User: The target is a bacterial Rrf2 family transcriptional regulator: MLSKKTKYGLKALLFLARQENNTPVQISMISKSENISQKFLESILLTLRKIGVLGSKKGKNGGYYLLKAPEDIKMSLVMRTLEGPIAMVPCVSLNFYEKCDDCPDETLCGVHTLMAEVRDKTLDIFNNKSLADLV

The starting nanobody, with residues numbered sequentially along each chain, is: QVQLVQSGGGLVQAGGSLRLSCAASVRLSDIQLMGWYRQAPGKQRELVADINYVGLTDYADSGKGRFTISRDNAKNTVYLQMNRLKPEDTAVYYCHALSDLSGDPDAWGQGTQVTVSS

Predicted complex (target, then binder):
Amino acid sequence: MLSKKTKYGLKALLFLARQENNTPVQISMISKSENISQKFLESILLTLRKIGVLGSKKGKNGGYYLLKAPEDIKMSLVMRTLEGPIAMVPCVSLNFYEKCDDCPDETLCGVHTLMAEVRDKTLDIFNNKSLADLV
Amino acid sequence: QVQLVQSGGGLVQAGGSLRLSCAASVRLSDIQLMGWYRQAPGKQRELVADINYVGLTDYADSGKGRFTISRDNAKNTVYLQMNRLKPEDTAVYYCHALSDLSGDPDAWGQGTQVTVSS
Repeated sequence: MLSKKTKYGLKALLFLARQENNTPVQISMISKSENISQKFLESILLTLRKIGVLGSKKGKNGGYYLLKAPEDIKMSLVMRTLEGPIAMVPCVSLNFYEKCDDCPDETLCGVHTLMAEVRDKTLDIFNNKSLADLV
Repeated sequence: QVQLVQSGGGLVQAGGSLRLSCAASVRLSDIQLMGWYRQAPGKQRELVADINYVGLTDYADSGKGRFTISRDNAKNTVYLQMNRLKPEDTAVYYCHALSDLSGDPDAWGQGTQVTVSS
């Protein structure tokens, strides 16, 4: 299930990607245009800034802007950052692996096998899409 | 897959300094975020400091003012300078990298022990 954080993060990124000449945008304008609370939006934008997807410029003509062209912003990076683990269960997570408590042998677990396939296909889709593909 | 090779660390007396190094197998410009985590016995792994590819740094409160993260793009290496070390800084330190080069964006170094004696 797509979280509100991820949905709003994608909406903010699309808004910024549509700006002519990558002009910095004040958070209040994004908040108003996308109908997202400014405080919640701020936490999302700071997360994206930390991983180098967004830059920020202080001052009257400042705001947030893309540090990379939309075609260079891979959806796998965005989704992992905002949504976290792509795997539906911990035992198939590549970065947040946890053994399932009720699965004594992962190699014999039908749920593990199915969910690993879902994870792999989902990652393949995200690895082949960029922000530009959503604009 | 990004590979991370750590060096540095060891035993130092309280008040001393150490510098940790983490060399990446790819250009640092291709890595979104690099940094250091630490894990003391019986505790969860916690962020120490990180730096993104445009040089924006973030520091945990426990090391703020004492630790400095930096990068050398020519050597594909990130450094953690740790000054005024305390016994509480004793932990295994792990280098971490987040990149978008493949389906596994996270990479971890092998870990290095830092021990600060009183």

Advisor: The structures and binding effects that follow may be plausible, but they are computed rather than measured.

User: What does D100W do in the nanobody's CDR3?

Advisor: It is predicted to diminish binding sharply. D100 rests against the target's K74 and L77, whereas the tryptophan mutant cannot be placed reliably. A bulky ring may not fit there, and the acid may suit the nearby lysine.

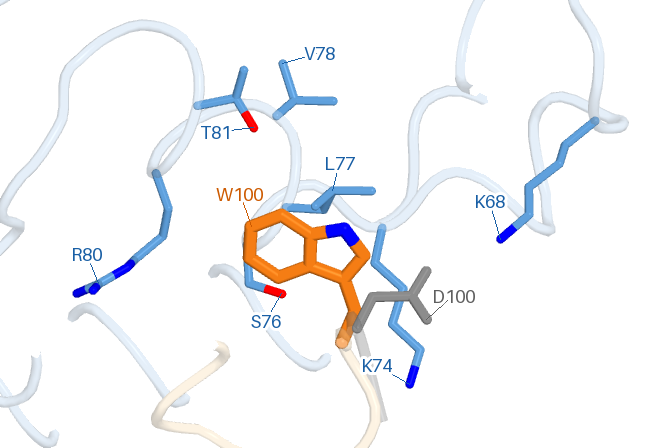
D100W overlaid on the earlier pose near target K74 and L77, with the old side chain gray, the new one orange and target residues blue. Each close-up shows one of several predicted models, with close polar atoms joined by dashes; a bond that most other predictions lack is treated as absent in the text.

User: And L33Y, in CDR1?

Advisor: Computed binding goes down steeply. L33 lies against the target's K50, and with tyrosine no dependable binding position emerges. The rigid ring may crowd that lysine.

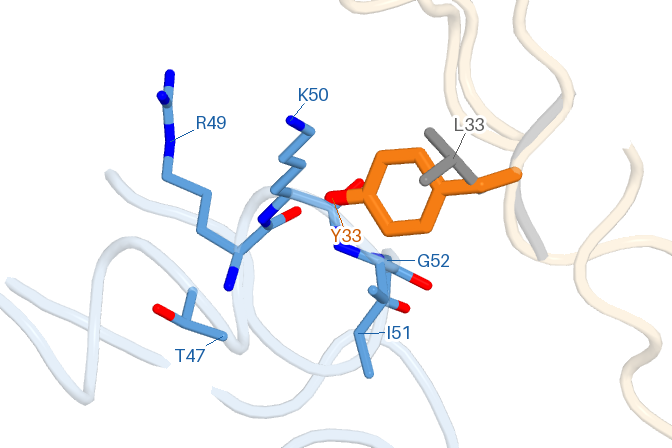
L33Y overlaid on the earlier pose, beside target K50 and I51.

User: How about D106H, in CDR3?

Advisor: This is computed to be highly unfavorable. D106 touches the target's N95, but the mutant's placement is uncertain. Histidine removes a negative charge near the target's R80 and adds bulk, and either could matter.

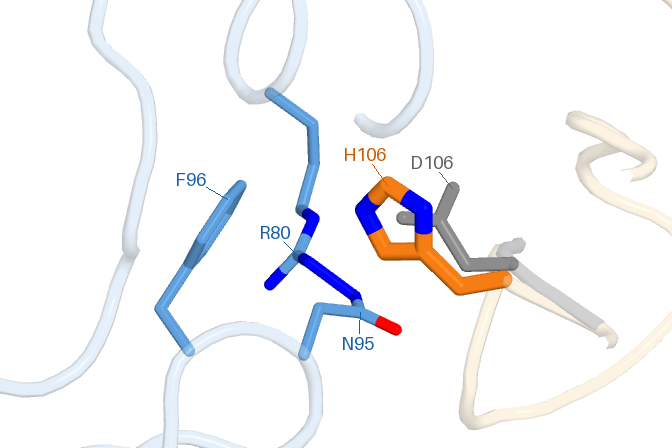
D106H overlaid on the earlier pose, near target R80, N95 and F96.

User: What about L33M?

Advisor: It is predicted to be roughly neutral, so leucine stays. Methionine keeps the contact with target K50 and also reaches I51, while the nanobody's L98 loses its own contact with I51. A flexible hydrophobic chain seems to fit, but only trades one contact for another.

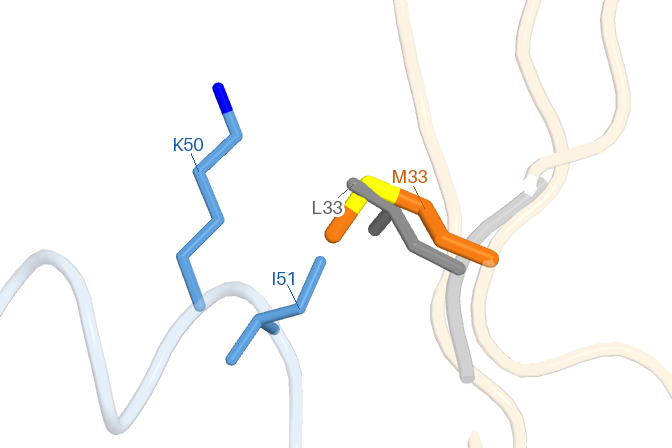
L33M beside target K50 and I51.

User: What happens with V54P, in CDR2?

Advisor: The change is predicted to be severely deleterious. V54 makes a hydrophobic contact with target L67, and the proline mutant has no reliable pose. Proline restricts the backbone and removes its amide hydrogen, which may distort the loop.

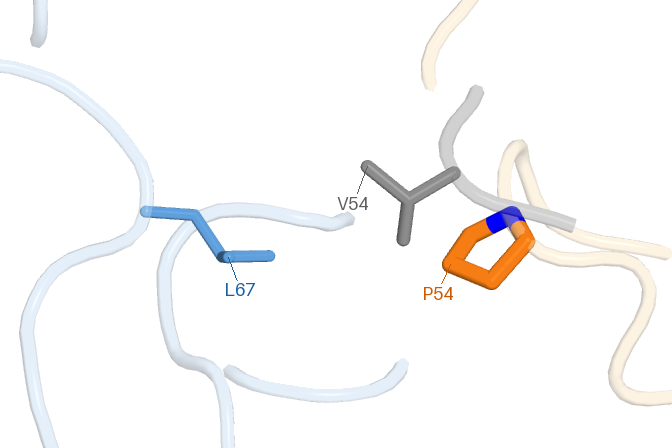
V54P beside target L67.

User: And G103A, in CDR3?

Advisor: It is predicted to boost binding, and this mutant becomes the incumbent. Glycine only grazes target L123 and N127, and alanine likewise grazes S76 and N127. Elsewhere, the nanobody's Q32 and N52 settle against target I51 and K50 respectively, and its Q44 gains a hydrogen bond to target E98. Hydrogen bonds to target K68 and the R49 and G52 backbone disappear. These trades don't clearly explain the gain, though alanine may steady the loop.

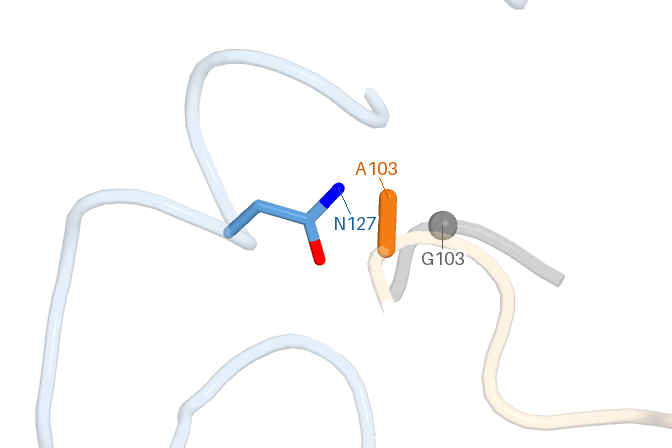
G103A near target N127.

User: What does D106S do on that background?

Advisor: Computed binding goes down. In the incumbent, D106 forms a salt bridge with target R80 and a hydrogen bond with N95. Serine still touches R80 but loses both bonds. The nanobody's D104 picks up a salt bridge to R80, apparently without making up the loss. Together with the histidine mutant, this suggests that position 106 prefers an acid.

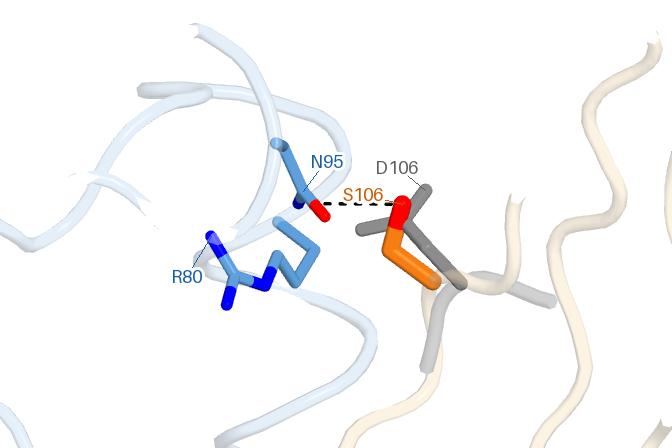
D106S with target R80 and N95.

User: How does L98N fare, also in CDR3?

Advisor: It is computed to be very unfavorable. The nanobody's L98 nestles against target I51 and L77, while the asparagine mutant finds no convincing placement. A polar amide is probably a poor partner for these hydrophobic side chains.

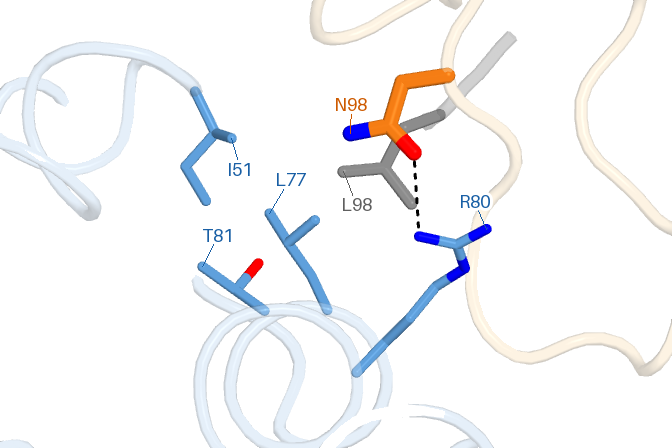
L98N among target I51, L77, R80 and T81.

User: And Q32N, in CDR1?

Advisor: This change is predicted to be beneficial and joins G103A in the incumbent. Glutamine lies against target I51 and L77. Asparagine gives up L77, keeps I51 and hydrogen-bonds to its backbone. The shorter amide may hold that bond more readily, apparently outweighing the loss of the nanobody's Q44 bond to target E98 and its L98 contact with I51.

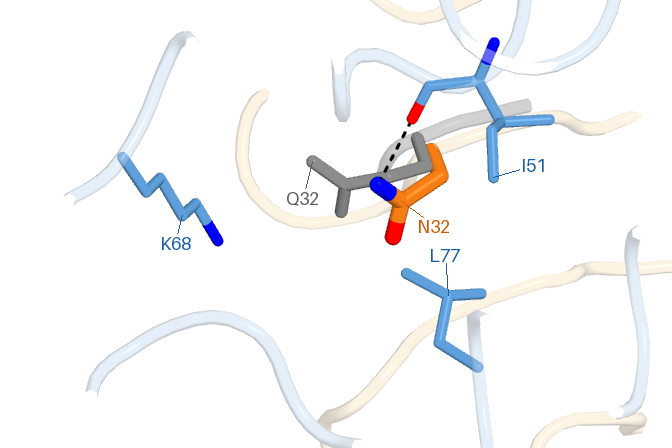
Q32N with target I51, K68 and L77.

User: What about L33W?

Advisor: It is predicted to diminish binding greatly. Leucine's contact with target K50 gives way to a complex that cannot be modelled with confidence. Since tyrosine behaves similarly and methionine is tolerated, the site probably lacks room for aromatic rings.

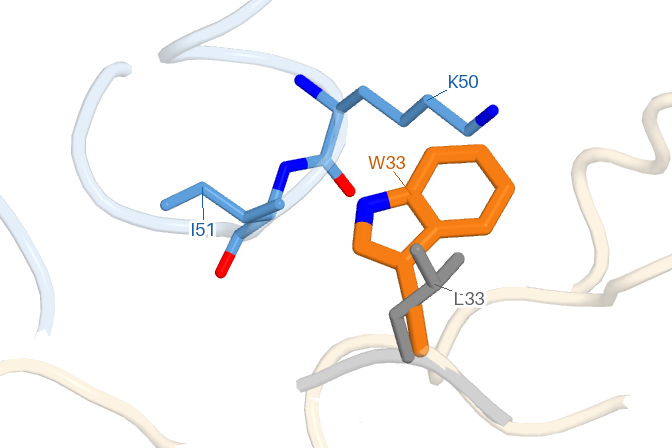
L33W overlaid on the earlier pose, beside target K50 and I51.

User: What does Y53K do in CDR2?

Advisor: The change is computed to be unfavorable. Y53 sits against target I51 and G52, whereas lysine makes no lasting contact, although the nanobody's Q44 and L98 regain their lost partners. A flexible, positive chain probably cannot replace a flat ring on this lysine-rich surface.

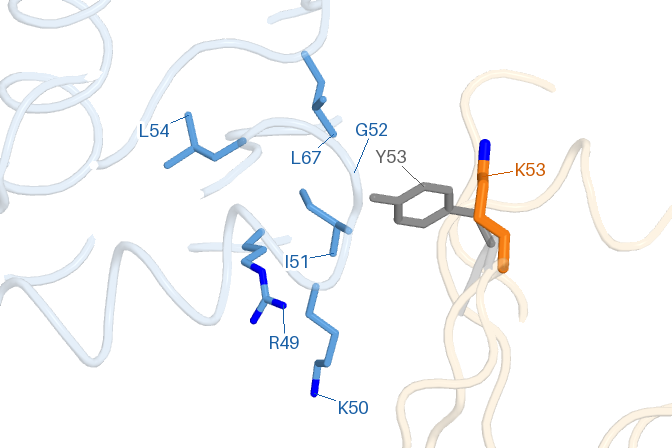
Y53K near target I51, G52 and L67.

User: And D50S, in the same loop?

Advisor: Computed binding falls. The nanobody's D50 forms a salt bridge with the target's K50, which serine merely brushes. The pose shifts, so that the nanobody's N52 and Y53 gain hydrogen bonds to the target backbone, while they and N32 lose close contacts with K50 or I51. The charge pair seems to help anchor the nanobody.

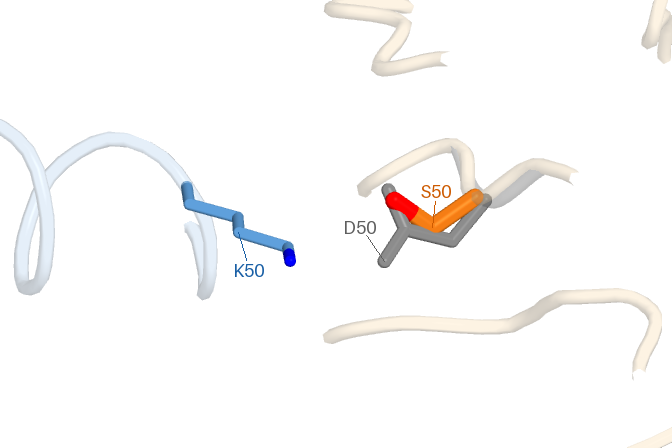
D50S beside target K50, with the old binder overlaid on the new pose.

User: How about H96N, at the base of CDR3?

Advisor: It is predicted to be deleterious. Histidine only skims target R80, and asparagine has no consistent target contact. The nanobody's N52, Y53 and D100 also lose contacts with target K50, I51 and L77 respectively. So faint a direct contact explains little, but histidine may support the loop's shape.

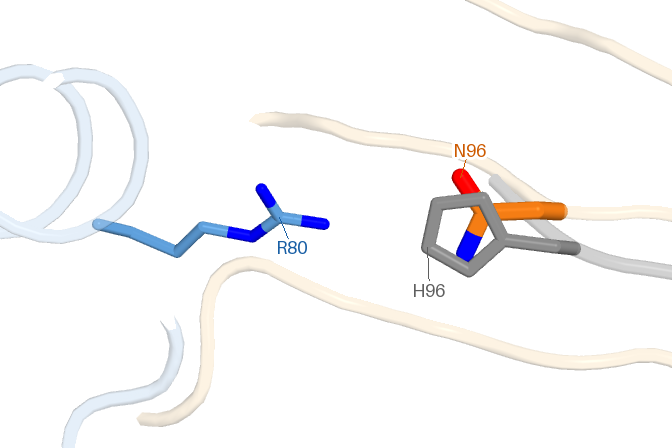
H96N near target R80.

User: What happens with Y53H?

Advisor: Computed binding is about unchanged, so tyrosine stays. Histidine leaves target I51, lies against G52 and L67, and hydrogen-bonds to the G52 backbone. Neighboring nanobody residues gain contacts with R49 and L67, but N32 and N52 lose contacts with I51 and K50, and D100 loses a salt bridge to target K68. The gains and losses appear to cancel.

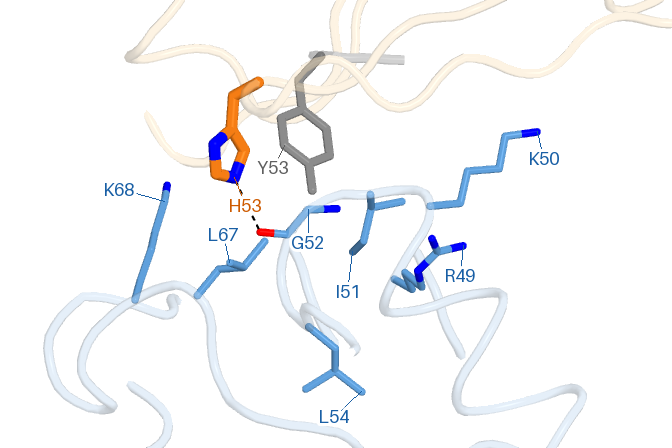
Y53H with target I51, G52, L67 and K68.

User: And Y53W?

Advisor: This is predicted to boost binding, and the mutant becomes the incumbent. Like histidine, tryptophan leaves target I51, bonds to the G52 backbone and covers G52 and L67, but it also reaches K68. The nanobody's N32 shifts its side-chain contact from I51 to L77, and N52 trades its snug fit against K50 for G52 and a bond to the R49 backbone. D100 again loses its salt bridge. The broader ring plausibly tips the balance by covering more surface.

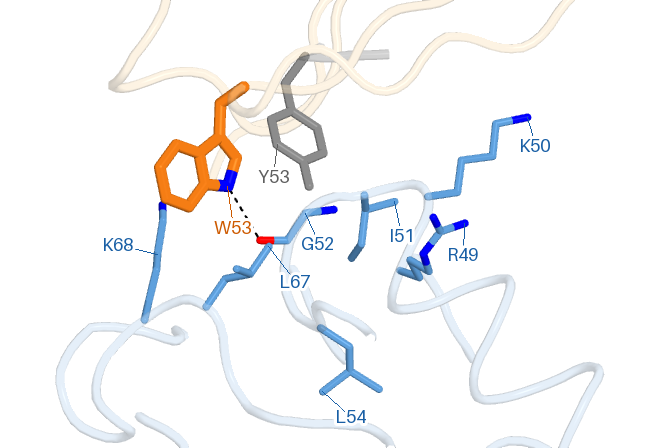
Y53W with target I51, G52, L67 and K68.

User: Which design comes out best overall?

Advisor: Q32N+Y53W+G103A has a confidently modelled interface and is predicted to bind far better than the starting nanobody. Its sequence is: QVQLVQSGGGLVQAGGSLRLSCAASVRLSDINLMGWYRQAPGKQRELVADINWVGLTDYADSGKGRFTISRDNAKNTVYLQMNRLKPEDTAVYYCHALSDLSADPDAWGQGTQVTVSS

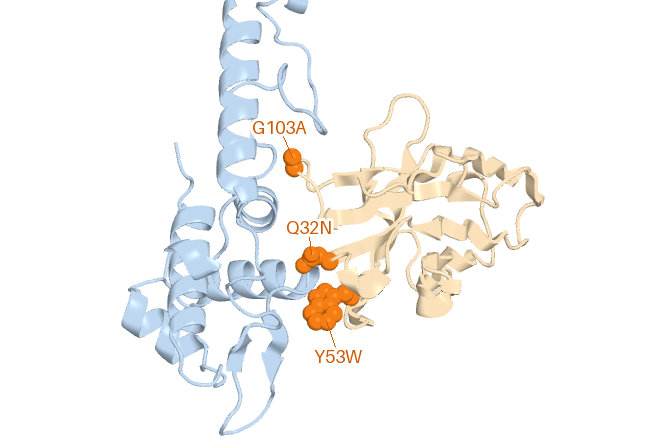
The final complex, with the target pale blue, the nanobody pale orange and the side chains at 32, 53 and 103 as orange spheres.

User: What does this target want from a binder?

Advisor: The predictions favor acids facing its positive side chains: binder D50 and D58 around target K50, D106 against R80, and D100 beside K74. They also favor hydrogen bonds to the target backbone from R49 to G52, supplied by the short amides N32 and N52 and by W53, whose broad ring extends over L67 and K68.

Moderately sized hydrophobic residues suit the contacts in between, with binder L33 against target K50, V54 against L67, and L98 against I51 and L77. Alanine at 103 and histidine at 96 are preferred too, perhaps for loop shape.

The predictions argue against aromatic rings at binder position 33, tryptophan at 100, proline at 54, lysine at 53, a polar amide at 98, and giving up the acids at 50 and 106.